# Fitting a minibinder to SycN

An isoleucine on a loop of SycN, a type III secretion chaperone from Oxalobacteraceae bacterium CAVE-383, is where a strand, a loop and a helix of our 84-residue minibinder converge. Nothing here is measured in a lab: every structure and every outcome comes from computational prediction.

Target: MKDLQHFHSTVNEFLALVNLPAERFEGSQDHLNIDVEGRFTVRIGMDASGILAMQGDWTDGLLPAGLHDDWLMANQICPGALQPVIALDDSGNPTCWLRLPQDMDAPDELLEAFDLLLGRMDQLTPGE

Starting binder: LSLSLEEFFDAASAAGFEVERREVRGRTFYALRAKSKNPSDPTYFEVEAAIPEDADLDDVIEALHENFGPDEGFDAFIASFLLN

Here is the predicted structure of the unmutated complex.
Amino acid sequence: MKDLQHFHSTVNEFLALVNLPAERFEGSQDHLNIDVEGRFTVRIGMDASGILAMQGDWTDGLLPAGLHDDWLMANQICPGALQPVIALDDSGNPTCWLRLPQDMDAPDELLEAFDLLLGRMDQLTPGE
Amino acid sequence: LSLSLEEFFDAASAAGFEVERREVRGRTFYALRAKSKNPSDPTYFEVEAAIPEDADLDDVIEALHENFGPDEGFDAFIASFLLN
Repeated sequence: MKDLQHFHSTVNEFLALVNLPAERFEGSQDHLNIDVEGRFTVRIGMDASGILAMQGDWTDGLLPAGLHDDWLMANQICPGALQPVIALDDSGNPTCWLRLPQDMDAPDELLEAFDLLLGRMDQLTPGE
Repeated sequence: LSLSLEEFFDAASAAGFEVERREVRGRTFYALRAKSKNPSDPTYFEVEAAIPEDADLDDVIEALHENFGPDEGFDAFIASFLLN
């Protein structure tokens, strides 16, 4: 992503693809939170280098604490593929995040990444 | 230069990174536990990556960099190991 203005424009095009209202970005705003049916909160953000990432959190926090064999297998390396990663934050809460390649900056690419992240989070959600 | 995956993880363990051989459903993996950074969040995360014993080292390094967001210390270790 070249700068924050390109980030704002691209994210708003992506929001239109998922039938969500455009965001009124502040000039310095480098992230947006999206509520997914009250189940997940997804943060789409850009760092100072223009790298995008999506981070999903479970809204009700029902996942078991700690790392499990199913989480280890979900984190088996996938060379050359876009891969969501299950992790624990510094409070021990599970999160799932996806790092986007530097050249991945089109709205349809963000949609593909978003769907991939949600699919992984659904897979890891108990009783789903 | 044909560095083995075992030599890589022995060096990583000696450098203080958490590496363990684990068996899951009859398959053995290297379980690499590390702190990682999401580019859009200043906090560190605890991540455990599973690396098959027969994986190619170059593929492992690529996947770790691209998908797992290793911290600056692990990146420096990789660079030093490859220069050796």

Mutations are always in the binder. Each mutant is built on and compared with the working design, the best so far.

## 1. F68Q

F68Q is expected to be a much weaker binder. F68, on the binder's second helix, packs against the target's N75, I77, Q83 and V85, whereas the mutant cannot be placed reliably. A polar amide probably cannot replace the ring's broad, nonpolar surface.

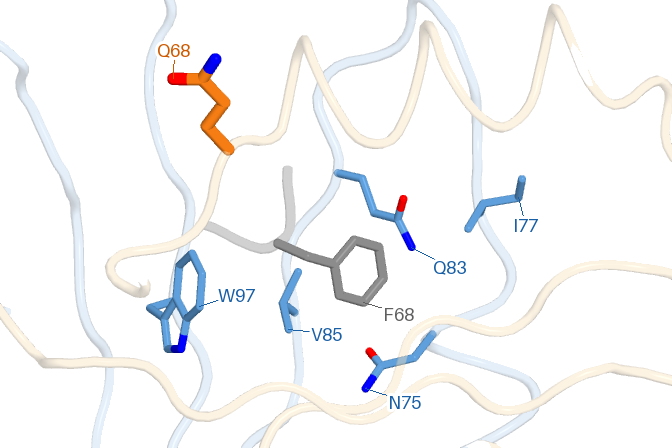
F68Q laid onto the earlier pose near target N75, I77, Q83 and V85, with the old side chain gray, the new orange and target residues blue. Here and below, any dashes link polar atoms that lie close in one sampled model; the text goes by what most predictions agree on, which may be fewer bonds.

## 2. N67Q and F68M

Together, N67Q and F68M give a far poorer predicted binder. Helix residue N67 normally hydrogen-bonds to the target's A81 backbone and touches its Q83. The mutant has no dependable pose, so we cannot tell whether the longer amide or the lost ring is responsible.

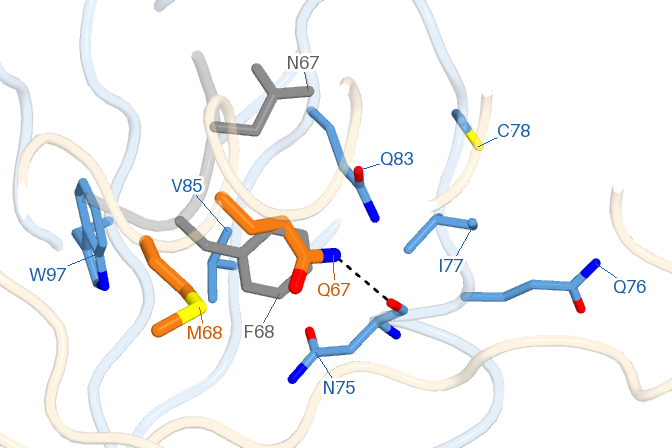
N67Q and F68M near target I77, Q83 and V85.

## 3. P52G and D59M

With P52G and D59M, we expect a much weaker binder. Loop residue P52 rests on target Q76 and I77, and helix residue D59 on target P79. The mutant's position is uncertain; glycine may loosen the loop, but neither mutation is tested alone.

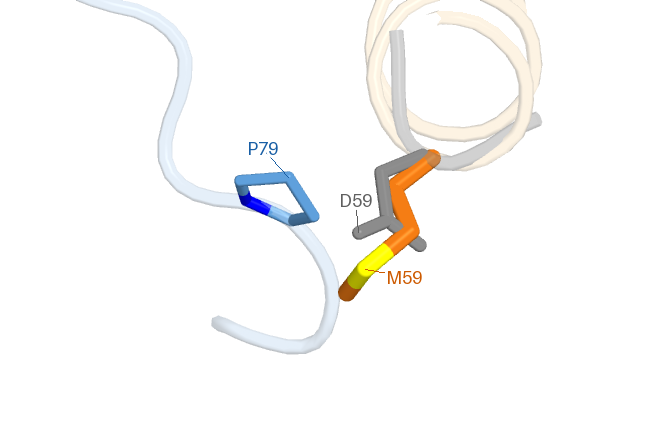
D59M beside target P79.

## 4. A63F and N67Q

A63F with N67Q makes a far poorer predicted binder. The helix's small A63 sits against target I77 and P79, and no trustworthy pose emerges after mutation. A ring might crowd that spot, although N67Q could equally be responsible.

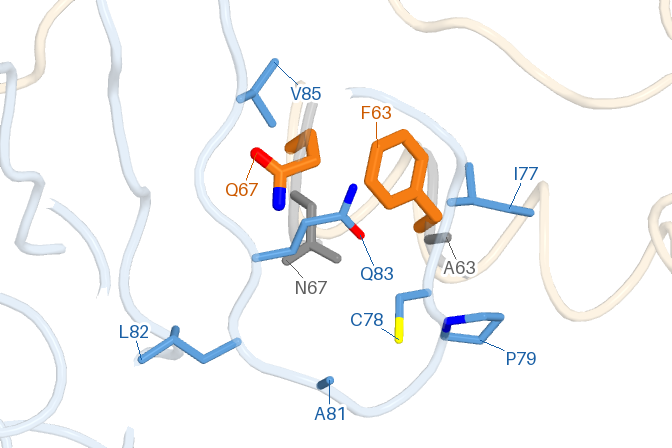
A63F and N67Q near target I77, P79, A81 and Q83.

## 5. E66Q

E66Q is expected to be a stronger binder. On the second helix, E66 only grazes target R99, while Q66 forms backbone-mediated hydrogen bonds with it and packs on target P101. Unlike a carboxylate, an amide can donate a hydrogen bond, which plausibly explains the gain. This becomes the working design.

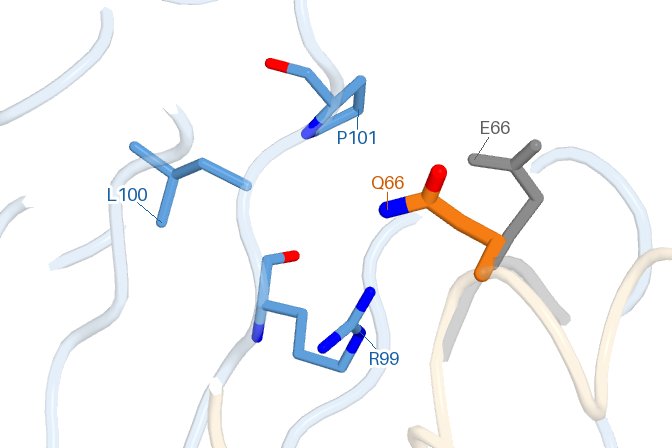
E66Q beside target R99, L100 and P101.

## 6. F45D and A63S

Combining F45D and A63S yields a better predicted binder. On the third strand, D45 keeps the ring's contacts with target A87, L88 and D89, gives up Q55 and T95, and hydrogen-bonds to target W97, whose indole NH suits a carboxylate. S63 only brushes the target loop that A63 packed against. Both mutations are carried forward, and their contributions cannot be separated.

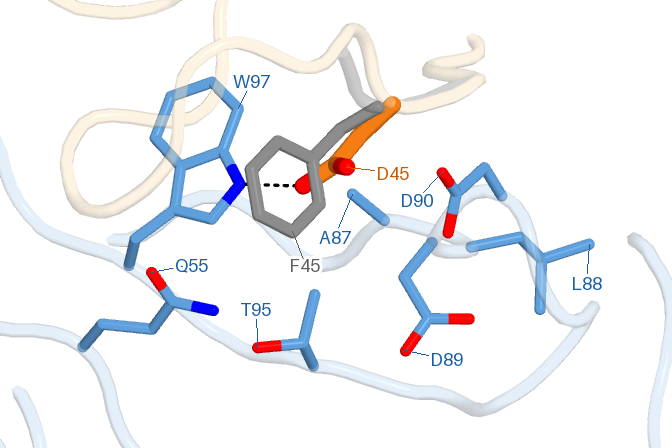
F45D among target Q55, A87, L88, D89 and W97.

## 7. F29Y

A better predicted binder results from F29Y. Either ring, on the second strand, packs against target M73, and binder E46 now touches target L67. The added hydroxyl has no evident partner, so the contacts leave the gain largely unexplained. Y29 joins the working design.

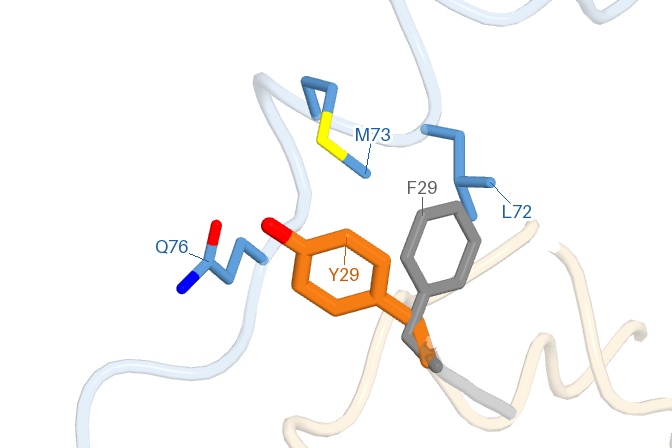
F29Y near target L72, M73 and Q76.

## 8. Y29E

Y29E is expected to be a far weaker binder. The ring that covers target M73 is gone, and the model cannot settle on a pose. Methionine's nonpolar side chain probably favors either aromatic residue over a charged one.

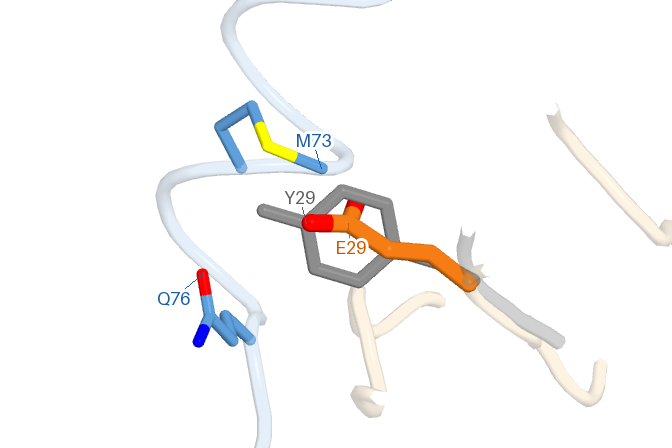
Y29E laid onto the earlier pose near target M73 and Q76.

## 9. V24I

V24I is about as good a predicted binder as the working design. On the first strand, isoleucine keeps valine's contacts with target D69 and M73 and also reaches L72, while binder R33 leaves target L67. The extra carbon seems merely tolerated, and V24 stays.

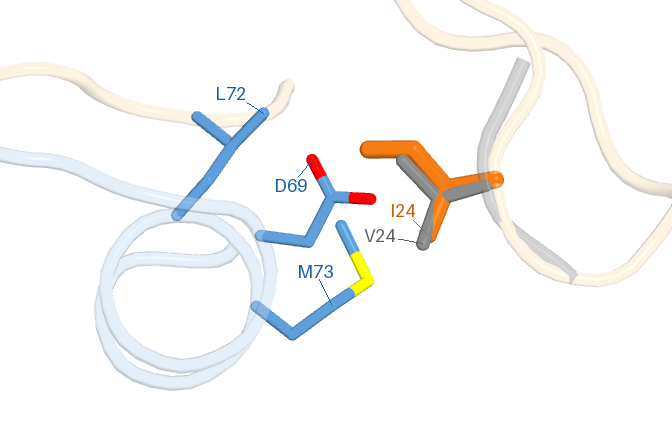
V24I near target D69, L72 and M73.

## 10. D45H and L64Y

The D45H and L64Y mutant is a poorer predicted binder. H45 hydrogen-bonds to target Q55 instead of W97 and loses target A87. On the helix, L64 packs against target I77, but Y64 makes no lasting contact. Either loss could matter.

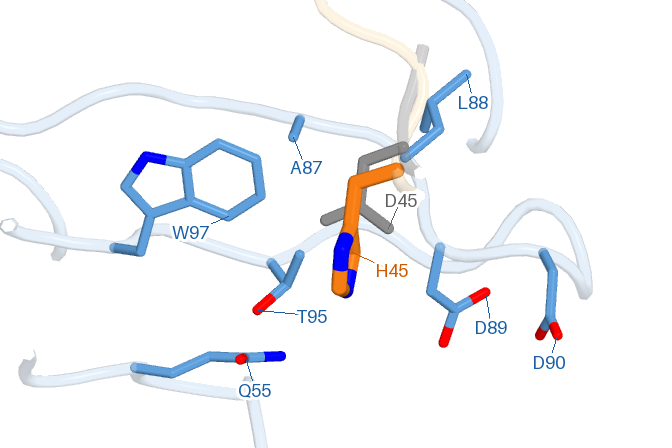
D45H near target Q55, A87 and W97.

## 11. A50G

A50G leaves predicted binding essentially unchanged. On the third strand, glycine loses alanine's packing on target L72 and Q76 but preserves the backbone hydrogen bonds with N75 and I77. Binder Y29 gains a hydrogen bond to target Q76. The methyl appears dispensable, though the working design keeps it.

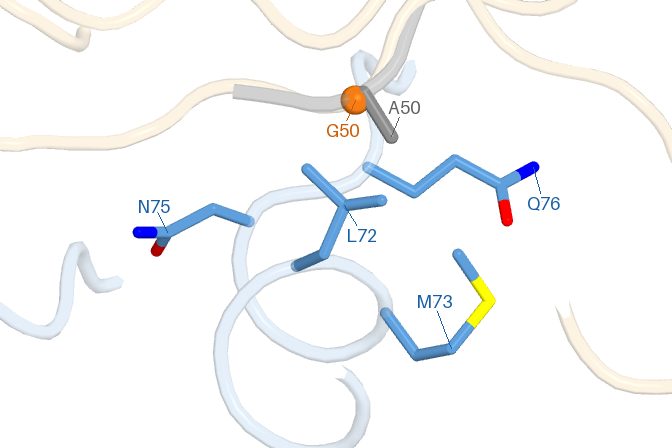
A50G beside target L72, N75 and Q76.

## 12. E48A

We expect a much weaker binder from E48A. This third-strand position keeps its backbone hydrogen bond to target N75 but no longer reaches target L72; binder R33 and E46 also lose target L67. Glutamate's methylene groups may provide packing that alanine is too short to supply.

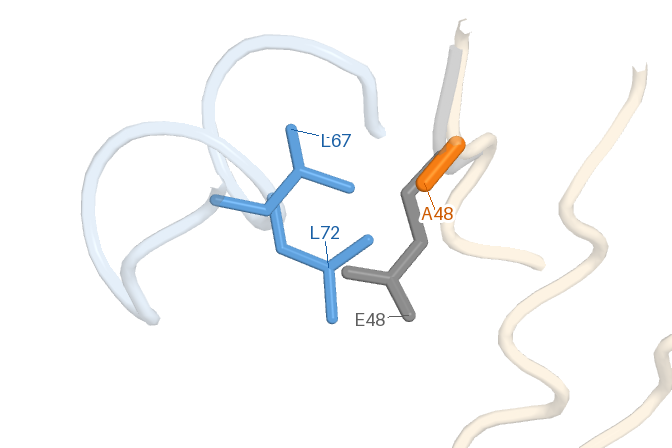
E48A near target L67 and L72.

## 13. S40D and N67R

S40D plus N67R produces a far poorer predicted binder. In the working design, loop residue S40 touches target R43 and hydrogen-bonds to Q55, while binder N67 bonds to the backbone of target A81 and Q83. The mutant has no credible pose. Either new charged group could disrupt these polar fits.

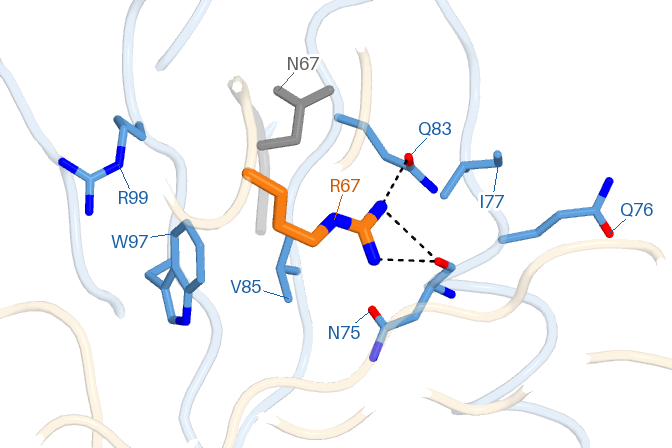
N67R near target I77, Q83, V85 and W97.

## 14. A31L

A31L is expected to be a weaker binder. Leucine on the second strand still touches target L72, as alanine does, but binder R33 and E46 lose target L67, and binder T43 loses target D90. The extra bulk may nudge the sheet away.

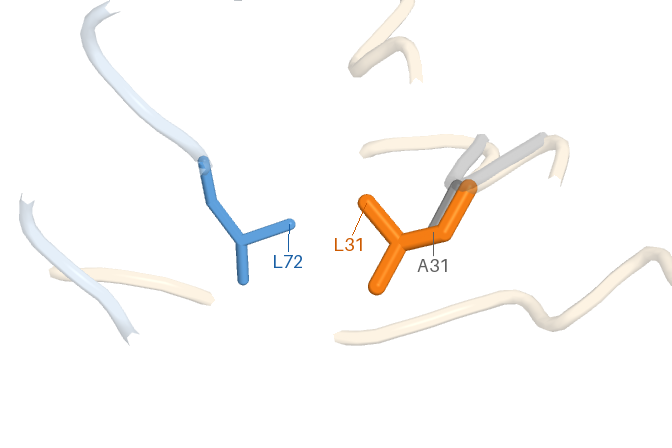
A31L against target L72.

## 15. A50T

A50T makes a much poorer predicted binder. Threonine retains alanine's contacts and adds a hydrogen bond to the target's L72 backbone, yet binder A31, R33 and T43 lose contacts. A branched side chain probably crowds this close approach, outweighing the new bond.

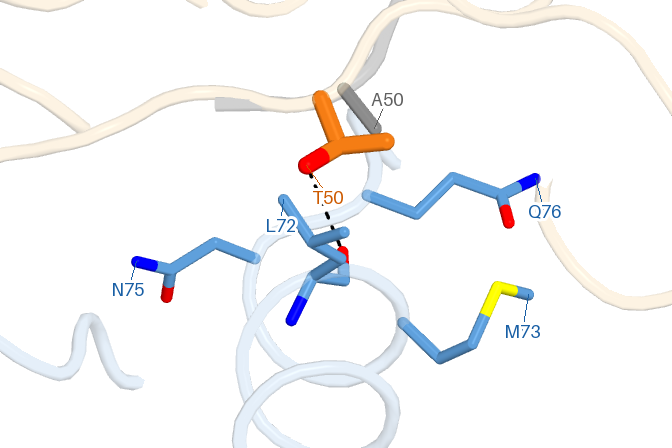
A50T beside target L72, N75 and Q76.

## 16. D45E

With D45E, the design is expected to be a far weaker binder. Glutamate still touches target L88 and D89 but loses A87 and the hydrogen bond to W97. The charge is unchanged, so the extra methylene likely misplaces the carboxylate.

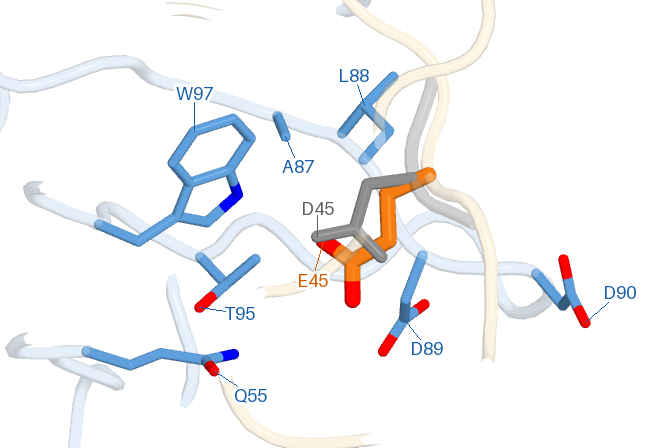
D45E near target A87, L88, D89 and W97.

## 17. E46A and F68A

Pairing E46A with F68A gives a much poorer predicted binder. The pose shifts: strand residue A46 touches target L88 but loses the backbone pairing with it and the contact with target L67. A68 leaves the ring's patch and makes a backbone hydrogen bond to target W97. Losing the ring fits the F68Q result, but E46A may contribute.

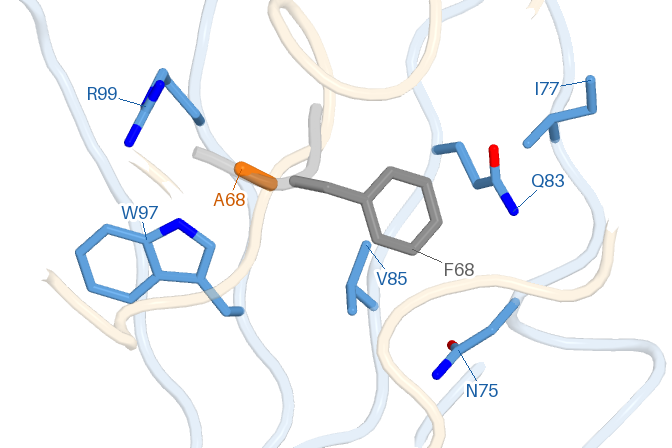
F68A near target N75, I77, Q83, V85 and W97.

## 18. A50V

A50V is expected to be a much weaker binder. Valine keeps alanine's contacts and adds packing on target N75, but binder V24 loses target D69 and M73, and binder R25 loses its salt bridge to target D70. Since threonine fares similarly and glycine is tolerated, branched bulk is the likely problem.

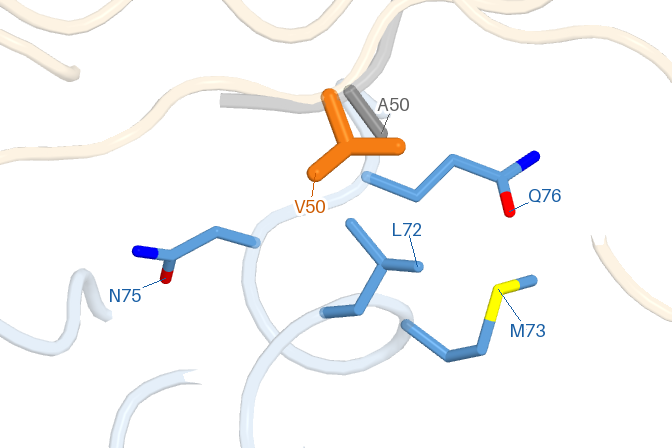
A50V beside target L72, M73, N75 and Q76.

## What SycN asks of a binder

The best design carries F29Y, F45D, A63S and E66Q. It is a far better predicted binder than the start, with a confidently modelled interface.

Final binder: LSLSLEEFFDAASAAGFEVERREVRGRTYYALRAKSKNPSDPTYDEVEAAIPEDADLDDVIESLHQNFGPDEGFDAFIASFLLN

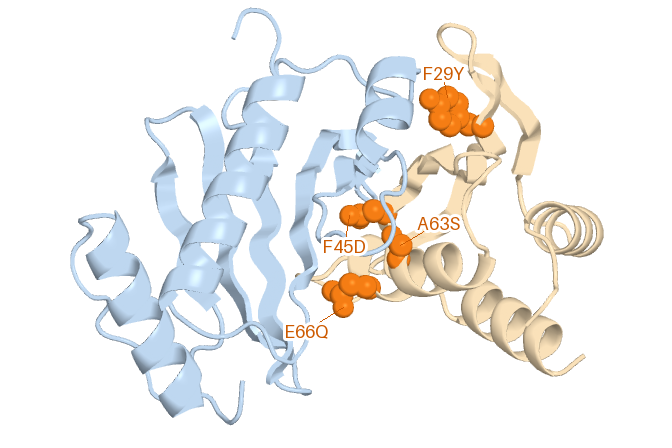
The whole final complex, with the target pale blue, the binder pale orange and side chains that differ from the start as orange spheres.

The predictions favor a binder strand whose backbone bonds to target L88, N75 and I77, through positions 46, 48 and 50. Along it, they prefer aspartate at 45 facing target W97, a side chain long enough to reach target L72 at 48, and alanine or glycine at 50.

On the neighboring strand, they favor an aromatic residue at 29, preferably tyrosine, over target M73, and a small one at 31. On the helix, they favor phenylalanine at 68 against target I77 and V85, and glutamine at 66 beside target R99. Binder N67 and the salt bridges from binder R22 and R25 to target D69 and D70 remain in the final interface, but are never tested alone.

The predictions argue against trading the rings at 29 or 68 for glutamate or glutamine respectively, lengthening D45, shortening E48, or adding bulk at 31 or 50, even when it brings a new contact.